# Nanobody variants against a methyltransferase DNA-binding domain

The nanobody covers one face of a helix and a neighbouring lysine-rich loop on its target, a methylated-DNA-[protein]-cysteine S-methyltransferase DNA binding domain-containing protein. All structures and binding effects here come from computation rather than measurement.

Target sequence: MSPFTAKVIGIIRTIPPGKVMTYGQIASLAGSPRGARQVARILHSMSKKHKLPWHRVISSKGEISLKDDEQKMALQFEGVKVTNWSINLSQFQYHPDKNA

Starting nanobody (VHH): QVQLVESGGGLVQPGGSLRLSCVASGFTVSSDDIDEMGWFRQAPGKEREGLSRIAMSDPSDTSYSDSVKGRFTISRDNAKNTVYLQMNSLKPEDTAVYYCARRIEFASSGKITFYWGQGTQVTVSS

In silico complex, binder last:
């Protein structure tokens, strides 16, 4: 497992219920600010094995990709407000450095 | 066959309380699965709203939406068959159909599956 992949997995595990992070945010925190596509590939390949809360990862526009109803319901279950496949990032984005 | 059955809904005055129950039956869940139960509600003309959830593996692992935090309390029984929603300080805007839900993420597939009850009406009106 690459160091980047390990960091991405570790960061995603920290997202609390009711909060989200963006692909680009995770990539930047893992040390590769341009790695958002690689984060998406890691989620697709590693979520089952590592039991990752993949539903808590969304686009930088605050949107659920591909209108994934499973992801929408999982987020709503945790109290995330989802309107027209969009989430208010100012309210729901998790910032590990700022949430002391 | 899996089933979720809600009870405890009804008509109540503003400021009143209700306790909802949801009985789960027929489920087979591995200790490796992620297993949570909780509540949604939906009022006419509004989007479905998640209210609260509890992890079936750890009854202290709970969360609440901002709209109900401090007023509603989720709990479960020791047998992991029943989940409760204690609703206090009820307001007219709490009027909705309340649905019990169970979220299982199966370790074998990684897929998240939701199971739903039939819903129970809660009406808060003077």
């Amino acid at each position: 497992m690459s160091p980047f992949t390990a960091k991405v997995i570790g960061i995603i595990r920290t997202i609390p219920p009711g909060k989200v992070m963006t692909y680009g945010q995770i990539a930047s925190l893992a040390g590769s600010p341009r790695g958002a596509r690689q984060v998406a590939r890691i989620l697709h390949s590693m979520s089952k094995k590592h039991k990752l809360p993949w539903h808590r990862v969304i686009s930088s526009k605050g949107e659920i990709s591909l209108k994934d109803d499973e992801q929408k319901m999982a987020l709503q279950f945790e109290g995330v407000k989802v309107t027209n496949w969009s989430i208010n990032l100012s309210q729901f984005q998790y910032h590990p450095d700022k949430n002391a | 066959q899996v089933q979720l059955v809600e009870s405890g809904g009804g008509l109540v005055q503003p400021g009143g309380s209700l306790r909802l129950s949801c009985v789960a039956s027929g489920f087979t869940v591995s200790s490796d699965d992620i297993d949570e139960m909780g509540w949604f509600r939906q009022a006419p003309g509004k989007e479905r709203e998640g209210l609260s959830r509890i992890a079936m593996s750890d009854p202290s692992d709970t969360s609440y939406s901002d709209s109900v935090k401090g007023r509603f309390t989720i709990s479960r029984d020791n047998a992991k068959n029943t989940v409760y929603l204690q609703m206090n300080s009820l307001k007219p805007e709490d009027t909705a159909v309340y649905y019990c839900a169970r979220r299982i993420e199966f370790a074998s597939s990684g897929k998240i599956t939701f199971y739903w009850g039939q819903g129970t009406q809660v009406t808060v009106s003077s």

Residues are numbered sequentially along each chain, not by an antibody scheme. At the start, binder E36, F40, R53, R103 and F114 surround F77 on the target helix, and binder W116 rests on target M73. Binder I112 spans target W54 and E70, while binder D32 and S108 make backbone hydrogen bonds to target K51 and K48, respectively. Each variant adds one substitution to the running best and is compared with it.

## 1. S109→N

The S109→N variant shows essentially unchanged predicted binding. Serine at this CDR3 position only grazes target K48, and so does asparagine. Exchanging small polar side chains at the rim apparently matters little, and the starting design remains the running best.

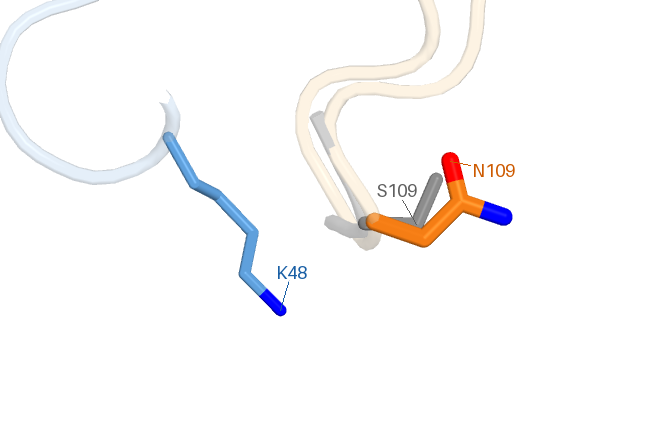
S109→N, with the old side chain in gray, the new one in orange and target K48 in blue. Dashes in these pictures mark polar contacts in a single prediction; some don't hold up in repeat predictions, and the text doesn't count them.

## 2. P59→S

For P59→S, the computed effect on binding is about neutral. Neither proline nor serine at this CDR2 position keeps a contact with the target. Binder W116 loses its packing against target M73, with no evident cost. P59 stays.

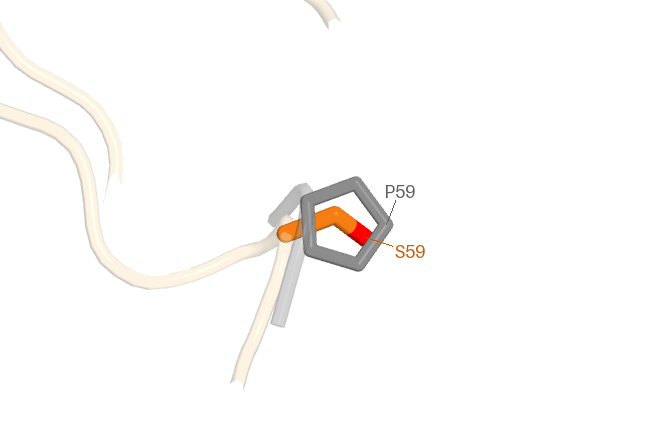
P59→S, with no target residue near enough to be drawn.

## 3. A101→Y

Introduce A101→Y and the result is a steep decline in predicted binding. The CDR3 alanine lies just within reach of target F77, whereas the tyrosine variant cannot be placed reliably on the target. A plausible reading is that an aromatic ring has no room here. A101 stays.

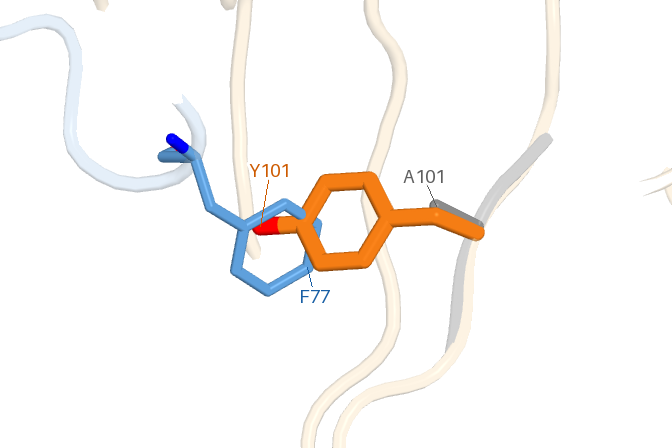
A101→Y beside target F77, with the variant laid onto the earlier design's pose.

## 4. E36→A

The E36→A variant shows better predicted binding. The CDR1 glutamate lies against target F77 but brings its negative charge close to target E78. Alanine keeps the F77 contact without the charge, so relief of repulsion is the likely benefit. Binder S63 also settles against target E78, while the backbone hydrogen bond from binder S108 to target K48 is lost. This variant becomes the running best.

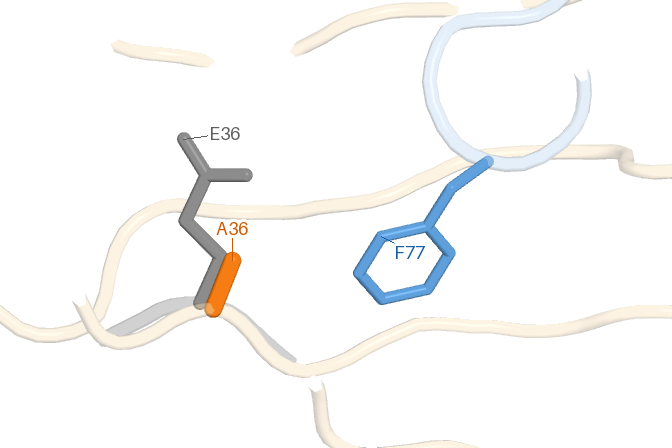
E36→A next to target F77.

## 5. R103→M

For R103→M, the modelled effect on binding is favorable. Arginine at this CDR3 position contacts target F77, and methionine covers both A74 and F77. A flexible, uncharged side chain probably suits this nonpolar face of the helix better.

Elsewhere, binder A101 closes on target F77, binder E105 hydrogen-bonds to target W54, and binder S108 regains its bond to target K48. A salt bridge from binder E47 to target K72 disappears, as does the contact of binder R53 with target P17. The running best now carries E36→A and R103→M.

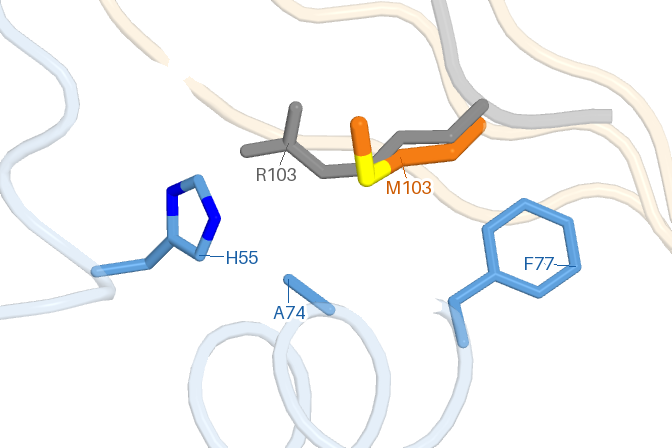
R103→M among target H55, A74 and F77.

## 6. R53→L

Introduce R53→L and predicted binding falls sharply. The CDR2 arginine leans on target F77, although it sits near the like charge of target R56. Leucine removes that charge, but the variant has no dependable bound structure, so its contacts cannot explain the loss. R53 stays.

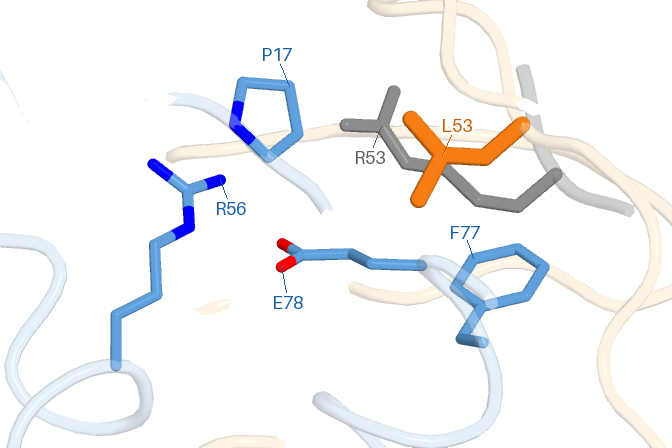
R53→L with target P17, R56, F77 and E78.

## 7. R53→Y

The R53→Y variant shows much poorer predicted binding. Tyrosine keeps arginine's contact with target F77 and adds P17 and E78. Binder I34 reaches target K51 and P53, and binder S63 hydrogen-bonds to the backbone of target E78, though binder S108 loses its bond to target K48. These mostly added contacts do not account for the drop, and the variant is set aside.

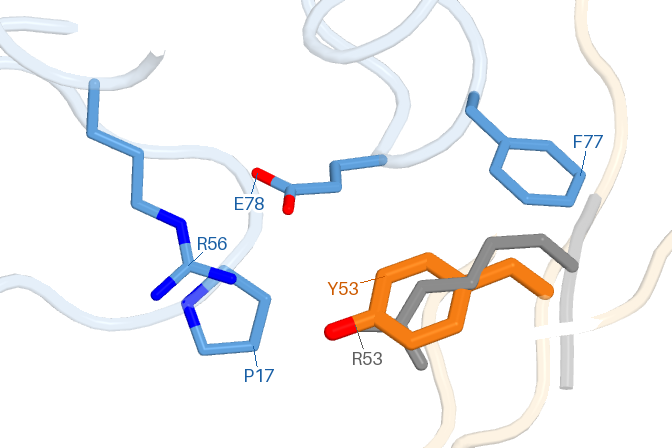
R53→Y amid target P17, R56, F77 and E78.

## 8. R53→Q

For R53→Q, the computed effect on binding is unfavorable. Glutamine touches target E78 as well as F77 and puts no charge near target R56. Binder S31 and I34 gain contacts with the target loop, while binder S108 loses its bond there. The contacts give no clear cause, though a neutral amide may be a poor stand-in for arginine's longer side chain and guanidinium group. R53 stays.

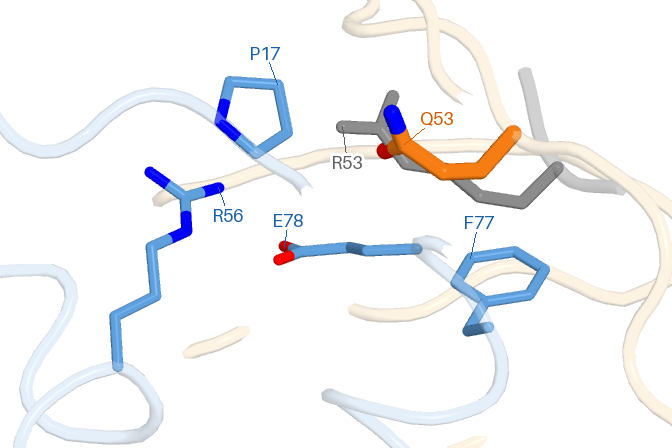
R53→Q facing target P17, R56, F77 and E78.

## 9. I112→S

Introduce I112→S and what follows is a decline in expected binding. The CDR3 isoleucine nestles against target W54, H55 and E70. Serine touches only E70, bonding to it through both backbone and side chain. The contacts of binder F40 with target M73 and binder E105 with target W54 also go. Hydrogen bonds seem not to repay the lost nonpolar packing, and I112 is kept.

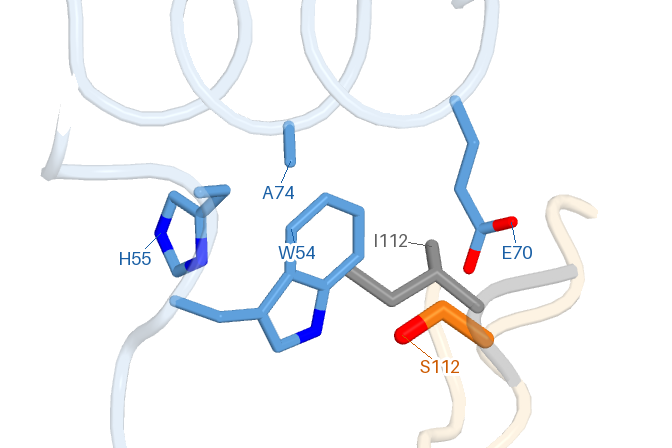
I112→S with target W54, H55, E70 and A74.

## 10. R53→K

The R53→K variant shows far poorer modelled binding. Like arginine, lysine rests on target F77 near R56, and it adds a salt bridge to target E78. Packing is lost between binder F40 and target M73, and between binder S63 and target E78. Positive charge alone appears insufficient, which suggests that arginine's reach or flat guanidinium group matters. R53 stays.

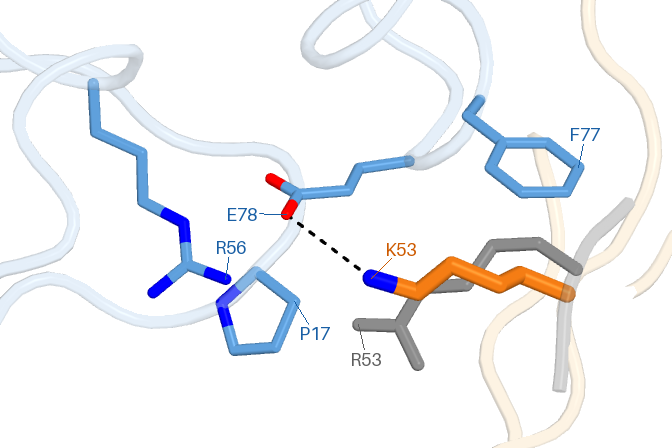
R53→K near target P17, R56, F77 and E78.

## 11. M37→Q

For M37→Q, the predicted effect on binding is unfavorable. Both side chains at this CDR1 position merely brush target F77, so the contacts leave the result unexplained. Methionine may support the nanobody's own packing better than polar glutamine does. M37 is retained.

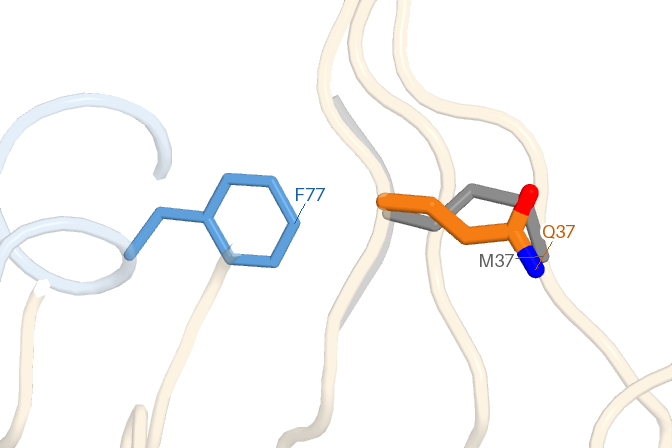
M37→Q and target F77.

## 12. A101→V

Introduce A101→V and computed binding declines. In the running best, the alanine sits against target F77, and valine does too. Binder A36 gains contact with that ring, but binder F40 and S63 come away from target M73 and E78, respectively, and binder R53 is no longer near target R56. Together with the tyrosine result, this suggests that extra bulk here disturbs the fit around F77. A101 stays.

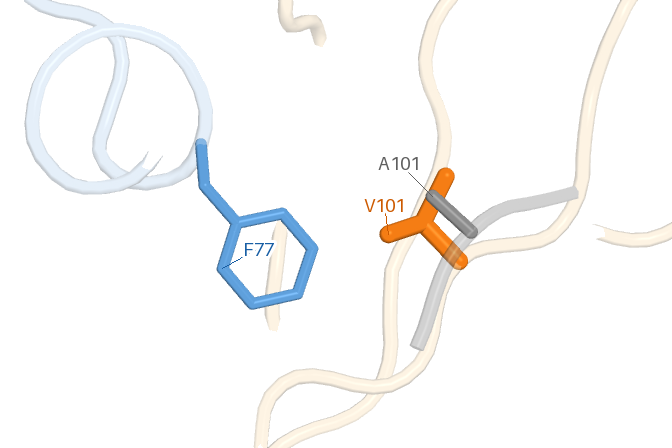
A101→V against target F77.

## 13. A107→D

The A107→D variant shows poorer predicted binding. Alanine and aspartate at this CDR3 position each make only glancing contact with target K48, so the new negative charge gains no salt bridge from the lysine-rich loop. Binder E105 also loses its hydrogen bond to target W54, which may contribute. A107 is kept.

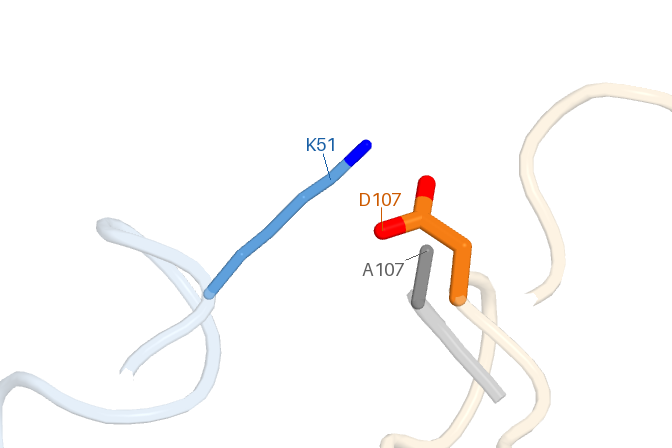
A107→D with target K51.

## 14. G110→K

For G110→K, the expected effect on binding is unfavorable. The CDR3 glycine makes a backbone hydrogen bond to target W54. Lysine gives this up and lies along target K48. Glycine permits close approaches and backbone angles that other residues resist, and the binder loop may depend on that. G110 stays.

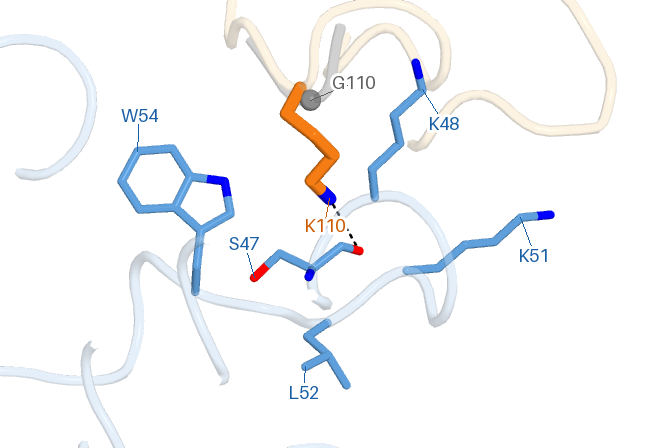
G110→K beside target S47, K48, K51, L52 and W54.

## 15. E105→L

Introduce E105→L and the result is an improvement in predicted binding. The CDR3 glutamate hydrogen-bonds to target W54, whereas leucine packs against it. The broad indole ring probably favors a nonpolar partner, which also costs less to remove from water than a carboxylate.

Binder S31 gains a backbone hydrogen bond to target K51, binder I34 meets target P53, and binder R53 contacts target E78 and is no longer close to target R56. Binder F40 leaves target Q76, and binder S108 loses its bond to target K48. E105→L joins E36→A and R103→M in the running best.

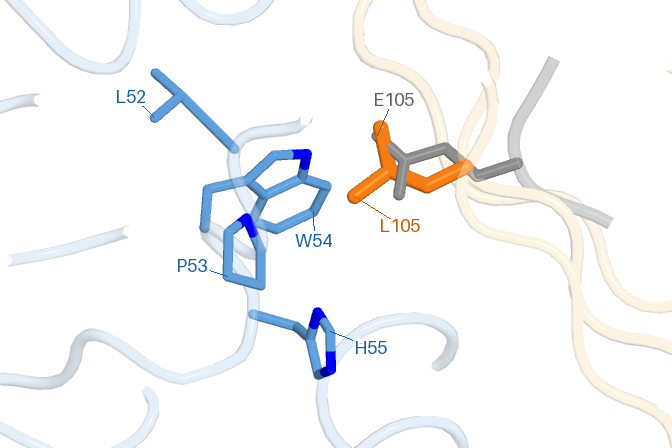
E105→L with target L52, P53, W54 and H55.

## 16. G110→Q

The G110→Q variant shows poorer computed binding. Glutamine preserves glycine's backbone bond to target W54, lies against target S47 and K48, and hydrogen-bonds to the S47 backbone. Binder D32 also meets target K51, but the backbone-to-backbone bond between binder A107 and target K49 breaks. As with lysine, a side chain here seems to disturb the way the two loops meet. G110 stays.

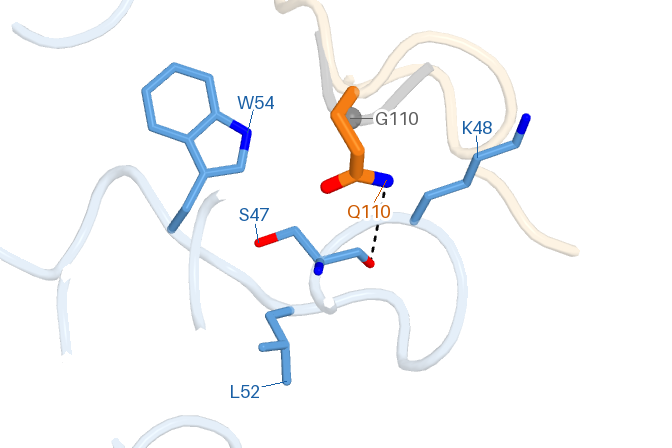
G110→Q alongside target S47, K48, L52 and W54.

## 17. R53→P

For R53→P, the modelled effect on binding is strongly unfavorable. Proline touches target F77 and E78, just as arginine does. Binder F40 regains target Q76, but binder S63, A107 and I112 lose their contacts with target E78, K49 and E70, respectively. Like the other replacements, proline lacks the guanidinium group, and its rigid ring may also strain the backbone. R53 stays.

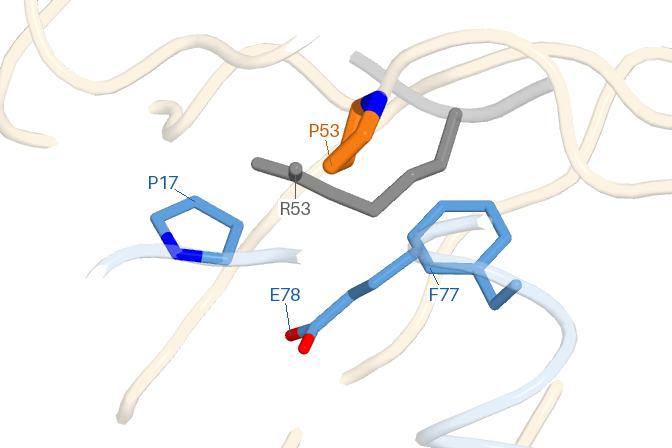
R53→P with target P17, F77 and E78.

## 18. I112→Q

Introduce I112→Q and predicted binding drops steeply. Isoleucine's packing against target W54, H55 and E70 gives way to a hydrogen bond with the E70 backbone. Binder I34 and F40 lose contact with target P53 and M73, respectively, and binder D32 replaces S31 in bonding to target K51. As with serine, a polar group appears unable to replace the branched hydrocarbon. I112 is kept.

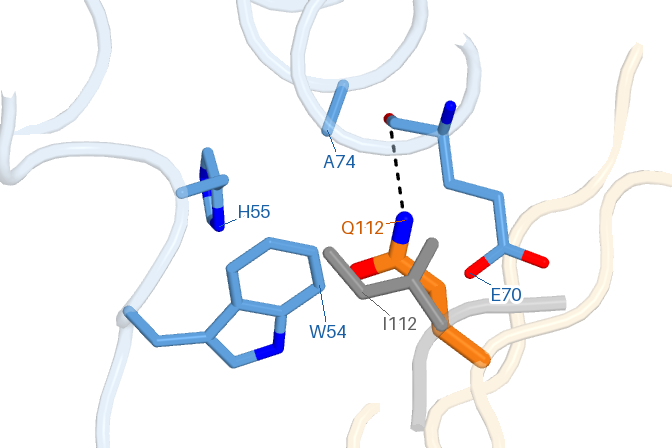
I112→Q among target W54, H55, E70 and A74.

## 19. R53→L with L105 present

The R53→L variant, now built on the running best that includes E105→L, shows far poorer predicted binding. Arginine here rests against target F77 and E78, while leucine again yields no reliable placement on the target. The same result in both backgrounds supports a specific preference for arginine, which is retained.

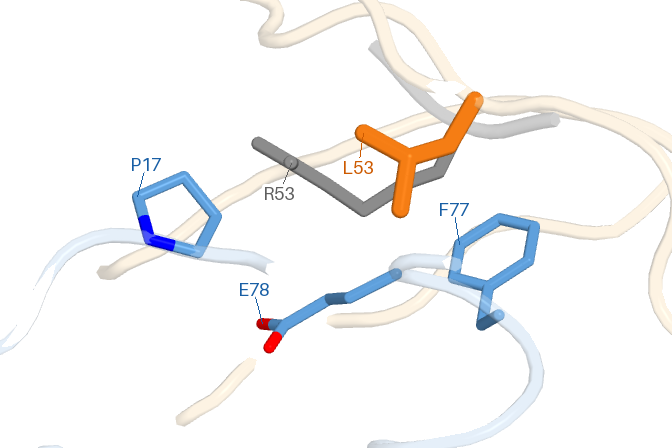
R53→L near target P17, F77 and E78.

## The best design overall

The highest-ranked design is variant 15, carrying E36→A, R103→M and E105→L. Its predicted binding is far better than that of the start, and its interface is modelled with confidence.

Final sequence: QVQLVESGGGLVQPGGSLRLSCVASGFTVSSDDIDAMGWFRQAPGKEREGLSRIAMSDPSDTSYSDSVKGRFTISRDNAKNTVYLQMNSLKPEDTAVYYCARMILFASSGKITFYWGQGTQVTVSS

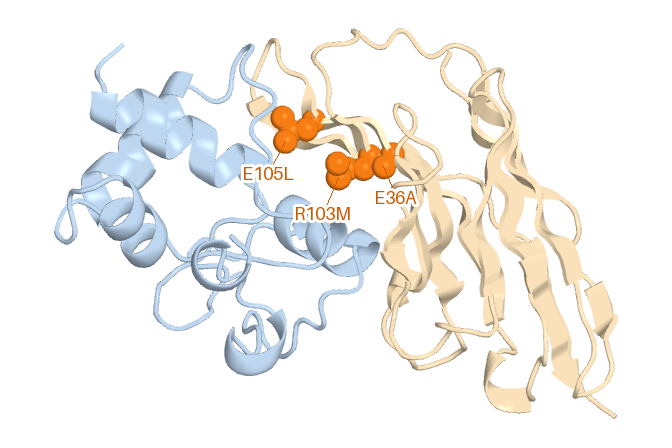
The whole final complex, with the target in pale blue, the binder in pale orange and the side chains that differ from the start as orange spheres.

## What this target wants from a binder

The predictions favor a largely nonpolar cover for target M73, A74 and F77, supplied by binder F40, A101, M103, F114 and W116. Methionine is preferred to arginine at binder position 103, and alanine to anything bulkier tried at 101. At binder position 36, near target E78, alanine does better than an acidic side chain. Binder R53 is the charged exception beside target F77: arginine outranks leucine, tyrosine, glutamine, proline and even lysine.

Around target W54, the predictions favor aliphatic side chains, namely binder L105 and I112. The target loop is also held by backbone hydrogen bonds from binder S31, A107 and G110 to target K51, K49 and W54, respectively, with binder I34 lying across target K51 and P53. Binder positions 59 and 109 make little or no contact and tolerate the one substitution tried at each.

In the binder, the predictions argue against polar replacements for I112 or M37, acidic residues at 36, 105 or 107, added bulk at 101 or 110, and replacing R53. An extra hydrogen bond or salt bridge does not by itself improve predicted binding, particularly when existing packing or backbone pairing is lost along the way.